# A nanobody against Motilimonas HspQ

The starting design was a 117-residue nanobody that sat against the heat shock protein HspQ from Motilimonas, using side chains from all three CDR loops. Every binding effect described here is a prediction drawn from modeled structures, not a measurement.

Target: MTHCKFHMGQLVEHQVHGYRGVIYGVDAAFNLAEQQYQHLLSSGENIMQPWYLVMVDDSNKLAYIAESNLLESDDHEHIRHPMLAYVFAHFNGERYFLNESIH

Starting nanobody: QVQLVESGGGLVQAGGSLRLSCAASGIDFILSDLAWYRQDPGKQRALVARIEVFGETNYDDSVKGRFTISRDNAKNTVHLQMNSLKPEDTAVYYCNALNVLSRRPYWGQGTQVTVSS

This is the structural model for those sequences.
Amino acid sequence: MTHCKFHMGQLVEHQVHGYRGVIYGVDAAFNLAEQQYQHLLSSGENIMQPWYLVMVDDSNKLAYIAESNLLESDDHEHIRHPMLAYVFAHFNGERYFLNESIH
Amino acid sequence: QVQLVESGGGLVQAGGSLRLSCAASGIDFILSDLAWYRQDPGKQRALVARIEVFGETNYDDSVKGRFTISRDNAKNTVHLQMNSLKPEDTAVYYCNALNVLSRRPYWGQGTQVTVSS
């Protein structure tokens, strides 16, 4: 059983690049079927660890990031991302909660 | 029910142009990255061009400067303008839509492009 450190709606920070984001998807291991992320295989990151879909704060970017590159964010400010309201309905000052109409 | 229907393929002489169109229904088009892939006999499908939800484009190096992808969110269509066609551009071209939130891909049935020398 793969243990994932982070969960949907959790605020995270990229360990190397320093940007914040919110988790909107979780893969227990690298999704080899996603052709748009195949270029990430050359980075040398462990594909057997969890990988996360992240809405990057203050941008329109959606990133796919290995667990080893993420930390829990100590900064609890809201995330600014144009896609956020399509996935999340509520922010309680610590994390985001899903929009129940999303399927 | 999801449908992606390609049109605009056919036979053209080298140096000519074609415009491929893909009409999408049953998907949340504005939340989808759209792309054209090609498939040669006996090979895996390869990305030709992609246009993201917010309009950023990506092209295979072999088509840069010759092909242009565009999207019309009002009509739920994606297009591939193919200029300066070469015999090596001959392939079946597939429309692809990927919802960036659900990660669900959809594929069209493909349209043949044949470029004669």

Numbering is sequential along each chain, with no antibody scheme. The nanobody's L31, F54, V100 and L101 gathered around target M83, covering a largely hydrophobic surface that included Y24, L62, P82, Y86 and V87. Nearby, nanobody R103 formed a salt bridge with target D27 and lay against target L53, while nanobody L98 rested on target Q36. Each trial changed the best design so far, called the template, and was compared with it.

1. F54D/L98Y/L101F/R103E gave a large predicted loss. The variant could not be placed reliably, so the explanation rests on the old contacts. Aspartate replaced a ring lying on target P82 and M83, and glutamate reversed the charge facing target D27. Either could plausibly be costly, though neither was tested alone.

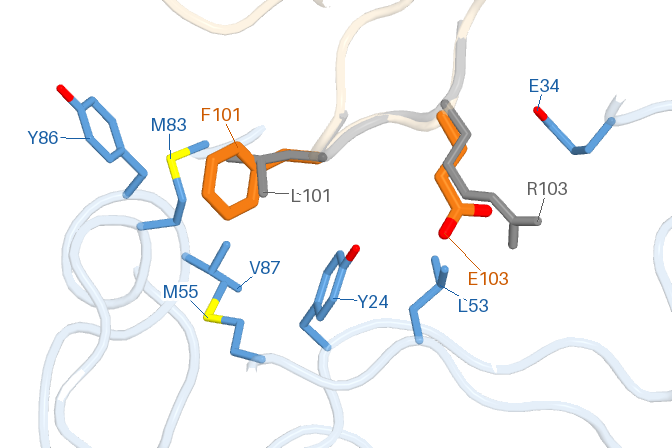
L101F and R103E, overlaid on the template's pose near target Y24, L53 and M83, with old side chains gray, new ones orange and target residues blue. The close-ups each come from a single predicted structure, whose polar contacts are dashed; the description keeps to bonds found in a majority of the models.

2. With L31A/V100K/L101M, predicted binding was weaker, and the binding position became uncertain. All three original residues had touched target M83. Alanine offers less surface there, and lysine brings a charge to a site between target L62 and M83, so a poorer hydrophobic fit is a reasonable inference.

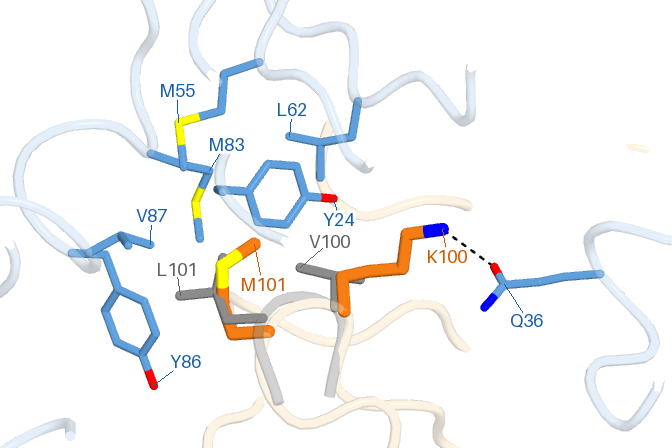
L101M and V100K near target Y24, L62 and M83.

3. R50T/F54L/L101V/R103T was predicted to be severely damaging, and no dependable arrangement emerged. Nanobody R50 had only grazed target Q36. The likelier costs were shrinking two side chains on the target's M83 surface and removing the charge paired with its D27.

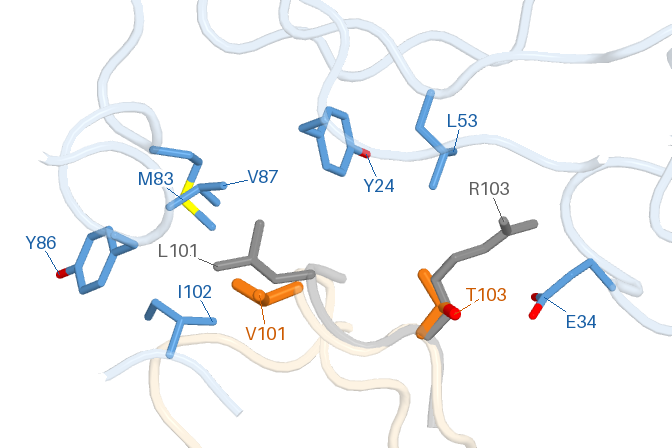
L101V and R103T, overlaid on the template's pose near target Y24, L53 and V87.

4. D28S/L34M/P105A was predicted to be tolerated, leaving binding about the same. None of these positions made lasting contact with the target before or after, which fits the neutral result. The starting design remained the template.

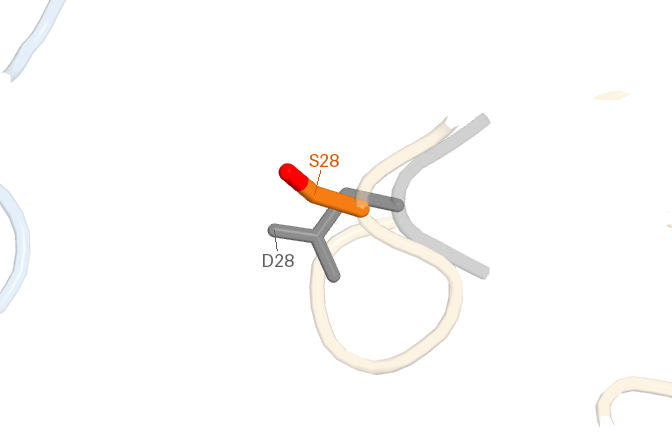
D28S, with no target residue close enough to be drawn.

5. Predicted binding was much weaker with L31F/V100T/L101W, and the complex was no longer well defined. The original aliphatic residues had covered target M83 and its neighbors. The larger rings may have crowded that surface, or threonine's hydroxyl may have suited it poorly; the trial could not separate these possibilities.

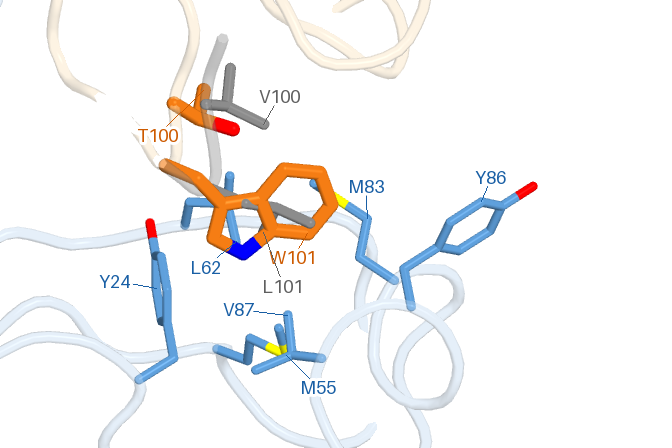
L101W and V100T near target Y24, M83 and Y86.

6. D28I/D33I/P105A produced a predicted loss, with no trustworthy placement on the target. Of the original residues, only nanobody D33 had reached the target, brushing its Q36. P105A had been tolerated in trial 4, so suspicion falls on the isoleucines, but the contacts explain little.

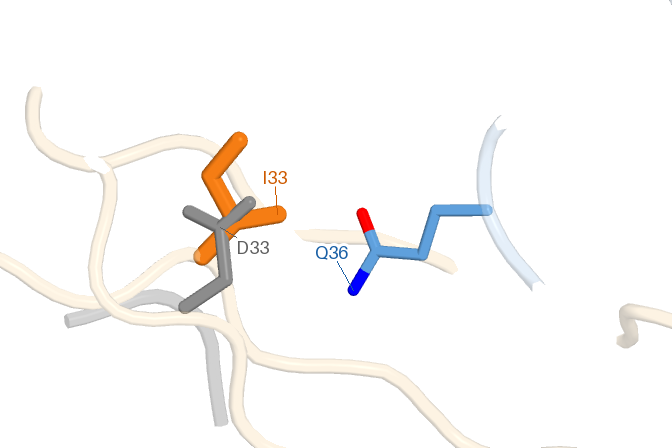
D33I beside target Q36.

7. D33T/L98W/P105A brought a predicted gain. Threonine turned a slight contact with target Q36 into a hydrogen bond. Where leucine had rested on that same glutamine, the broad tryptophan ring lay along target A33, E34 and Q35, and nanobody A105 just reached target Q35. A better hold on this loop probably underlay the gain, and all three changes entered the template.

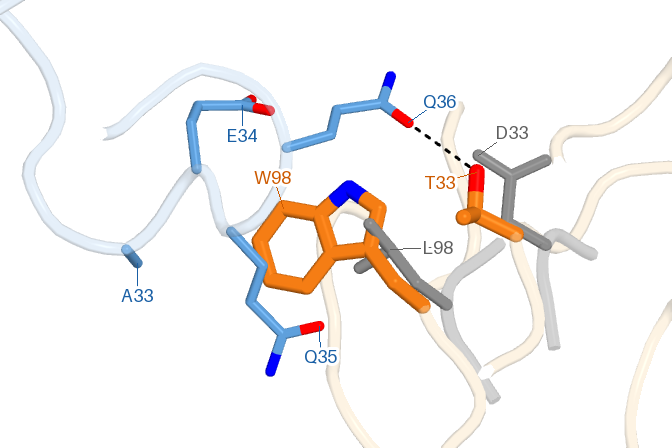
L98W and D33T beside target A33, E34, Q35 and Q36.

8. V53P/E56D/T57A was predicted to be advantageous. None of these CDR2 positions had held a steady contact. Now the shorter acid, D56, hydrogen-bonded to target N60 and formed a salt bridge with target K61, while P53 brushed N60 and A57 stayed clear. Nanobody E52 gained a hydrogen bond to target Q36. Nanobody F54 traded its packing against target N60 for a backbone hydrogen bond and also reached target Y86. Proline may have helped by restraining the loop. This became the template.

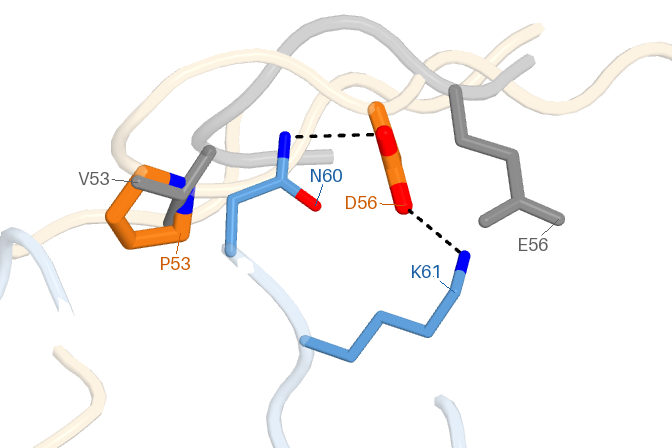
E56D and V53P beside target N60 and K61.

9. I30P/S32N/R50P led to a predicted loss. The prolines stayed near their predecessors' partners, P30 against target Y86 and P50 more lightly against target Q36, while N32 remained out of contact. The nanobody framework picked up target Q35, partly through backbone hydrogen bonds. However, nanobody E52 lost its bond to target Q36, L31 left target M83 and W98 left target A33, suggesting an unhelpful shift in seating.

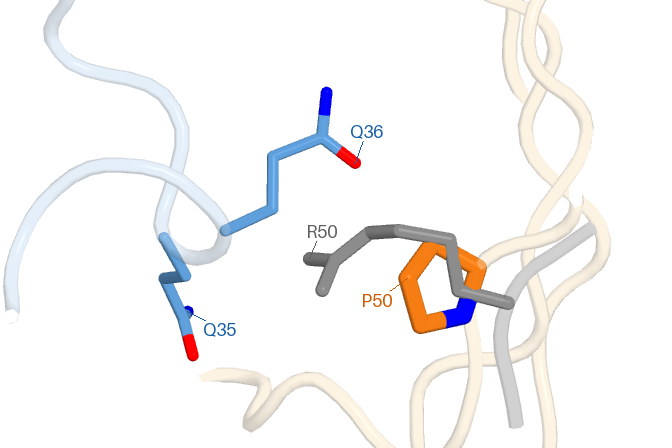
R50P beside target Q35 and Q36.

10. For D28T/I30P/R50P, predicted binding was weaker. The prolines kept the contacts with target Y86 and Q36, and T28 stayed off the interface. As in trial 9, the hydrogen bond from nanobody E52 to target Q36 disappeared, a possible common cause.

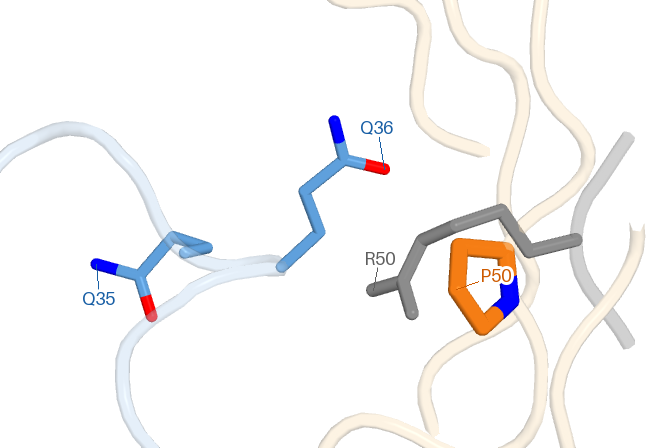
R50P near target Q35 and Q36.

11. E52L/D56S/L101W caused a large predicted loss. Leucine could not hydrogen-bond to target Q36, and serine kept only a faint contact with target N60, giving up the bond there and the salt bridge to target K61. Tryptophan retained target Y24 and V87 and extended to target M8, L98 and I102. That wider footprint apparently did not offset the missing polar interactions, and may not have helped at all.

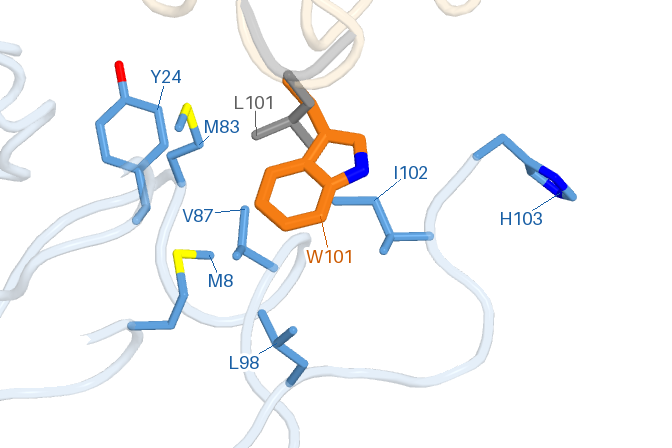
L101W among target M8, Y24, V87, L98 and I102.

12. I30P/S32N/R50P/S102T yielded a predicted gain. P30 and P50 maintained the contacts with target Y86 and Q36, while N32 and T102 made no lasting ones. Nanobody E52 kept its bond to target Q36, settled against target L62 and hydrogen-bonded to that residue's backbone. Nanobody P53 reached target M83, although D56 lost its salt bridge to target K61. Only S102T distinguished this variant from trial 9, so it made the difference in this background. With no direct contact to explain that, the branched threonine may have acted through the shape of CDR3. All four changes joined the template.

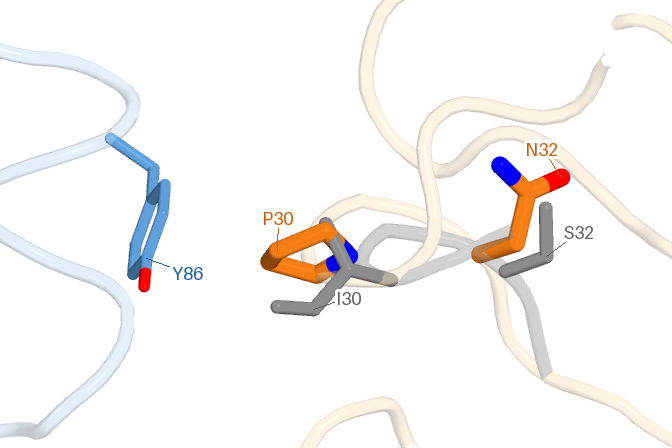
I30P and S32N near target Y86.

13. L31F/D56N/V100Q/R103Y was predicted to be strongly damaging, and its position on the target was unresolved. Tyrosine could not supply the salt bridges that nanobody R103 now made with target D27 and E34. Glutamine put a polar group where valine had met target Y24 and M83. The changes also enlarged a side chain facing target M83 and removed the acid beside target K61, so the blame could not be assigned.

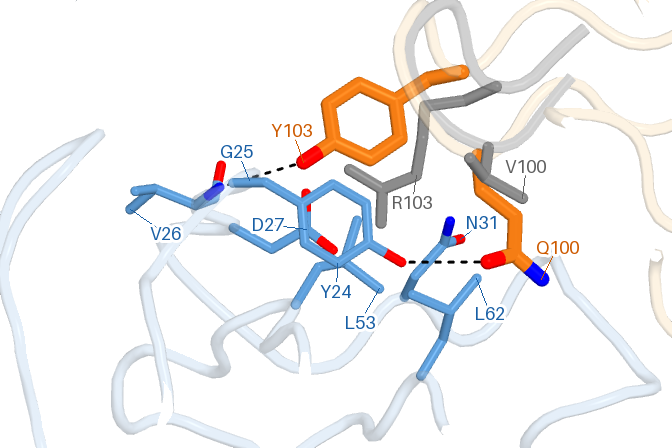
R103Y and V100Q near target Y24, D27, L53 and L62.

14. A large predicted loss followed P30V/E52R/G55A. V30 still met target Y86, and A55, like the glycine, only skimmed target N60. Arginine at 52, however, lost the glutamate's hydrogen bonds to target Q36 and the L62 backbone, and made no stable contact in their place. Neighboring contacts with target K61, L62 and M83 also went, despite some new packing by CDR3. Together with trial 11, this suggests that position 52 needs a hydrogen-bond acceptor.

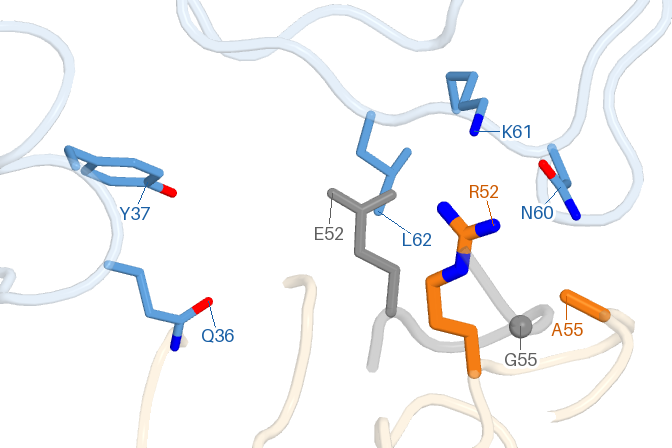
E52R and G55A near target Q36, N60, K61 and L62.

15. N32S/P50R/W98L/T102S made predicted binding much weaker. Leucine fell back onto target Q36, surrendering tryptophan's coverage of target A33 and E34 and its hydrogen bond to E34. Arginine only grazed target Q36 and H39, and neither serine engaged the target. Nanobody P30, P53 and V100 also lost target Y86, M83 and Y24, respectively, so the disturbance seemed to spread across the interface.

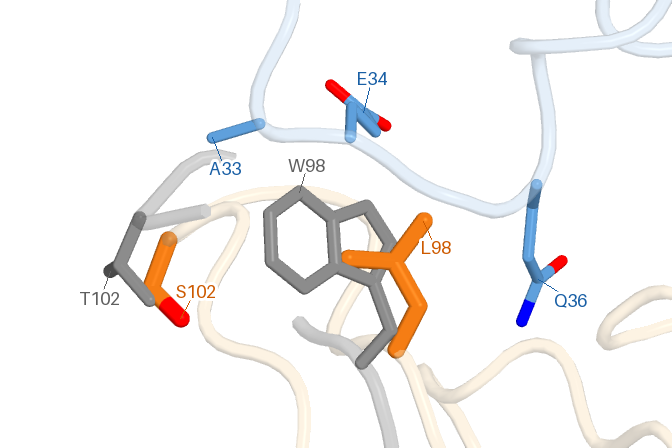
W98L and T102S, shown with target A33, E34 and Q36.

16. L34M/P50R/W98L/T102S also gave a large predicted loss. Leucine touched target E34 and Q36 but could not replace tryptophan's hydrogen bond, and arginine again made only glancing contacts. M34 and S102 stayed clear, while CDR2 lost packing against target K61, L62 and M83. The three reversions shared with trial 15 were probably responsible, though their individual costs remained unknown.

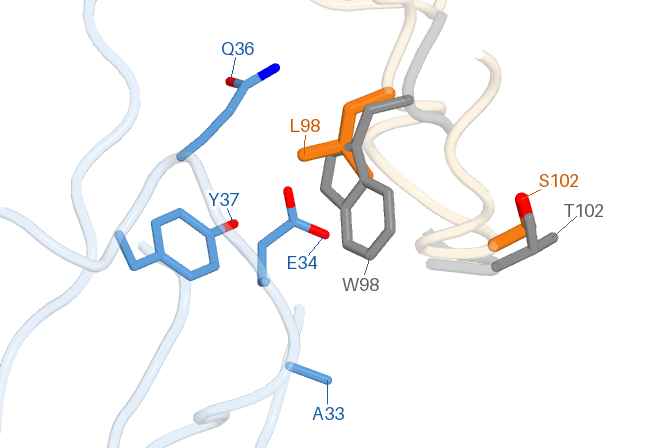
W98L and T102S, shown with target A33, E34, Q36 and Y37.

17. P30I/P53W/D56T/L101V was predicted to be highly damaging. Isoleucine added target M83 to its contact with Y86. But tryptophan, perhaps too bulky, lost proline's place against target L62 and M83, and threonine let go of target K61. The shorter valine scarcely reached target Y24 and V87. Nanobody E52 also left target L62, consistent with a displaced CDR2.

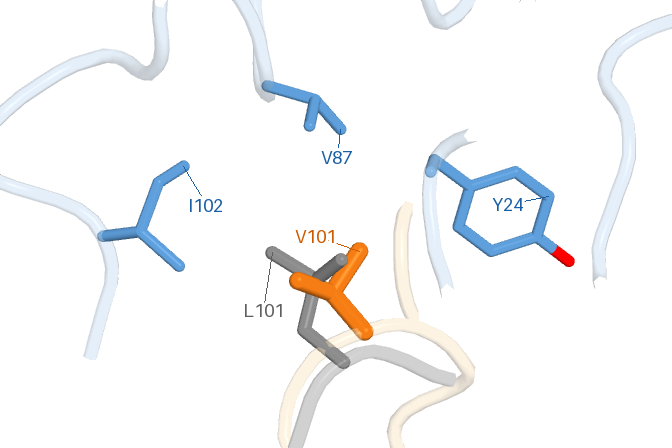
L101V near target Y24, V87 and I102.

The best design overall came from trial 12 and carried I30P/S32N/D33T/R50P/V53P/E56D/T57A/L98W/S102T/P105A. Its interface was modeled with confidence, and its predicted binding was much stronger than that of the start.

Final nanobody: QVQLVESGGGLVQAGGSLRLSCAASGIDFPLNTLAWYRQDPGKQRALVAPIEPFGDANYDDSVKGRFTISRDNAKNTVHLQMNSLKPEDTAVYYCNAWNVLTRRAYWGQGTQVTVSS

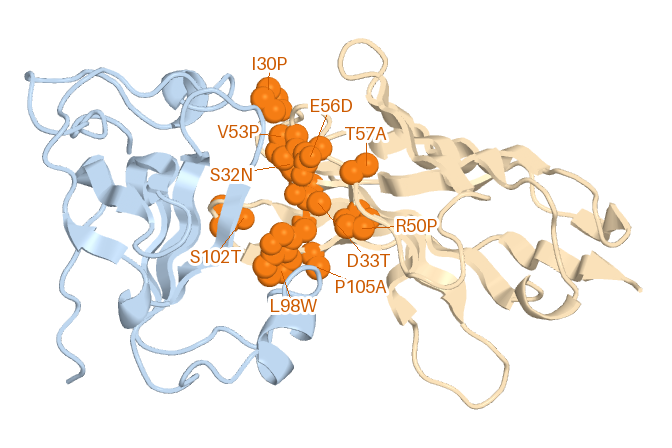
The final complex, with the target pale blue, the nanobody pale orange and side chains that differ from the start as orange spheres.

For this target, the predictions favor a hydrophobic center with well-placed polar partners around it, bearing in mind that the changes came in groups. Nanobody L31, P53, F54, V100 and L101 covered the surface formed by target Y24, L62, P82, M83, Y86 and V87, with P30 also on Y86. Moderate aliphatic side chains appear best at 31, 100 and 101, a compact proline at 53 and an aromatic ring at 54.

Around that center, the models favor arginine at 103 for target D27 and E34, tryptophan at 98 for target A33 and E34, glutamate at 52 for target Q36 and the L62 backbone, and aspartate at 56 beside target K61. Nanobody L47 and P50 added packing against target Q36, but the prolines at 30 and 50 were part of a predicted gain only when accompanied by threonine at 102. The predictions argue against putting charged or polar groups into the hydrophobic center, enlarging or trimming its side chains, and removing or reversing the charges at 52, 56 and 103.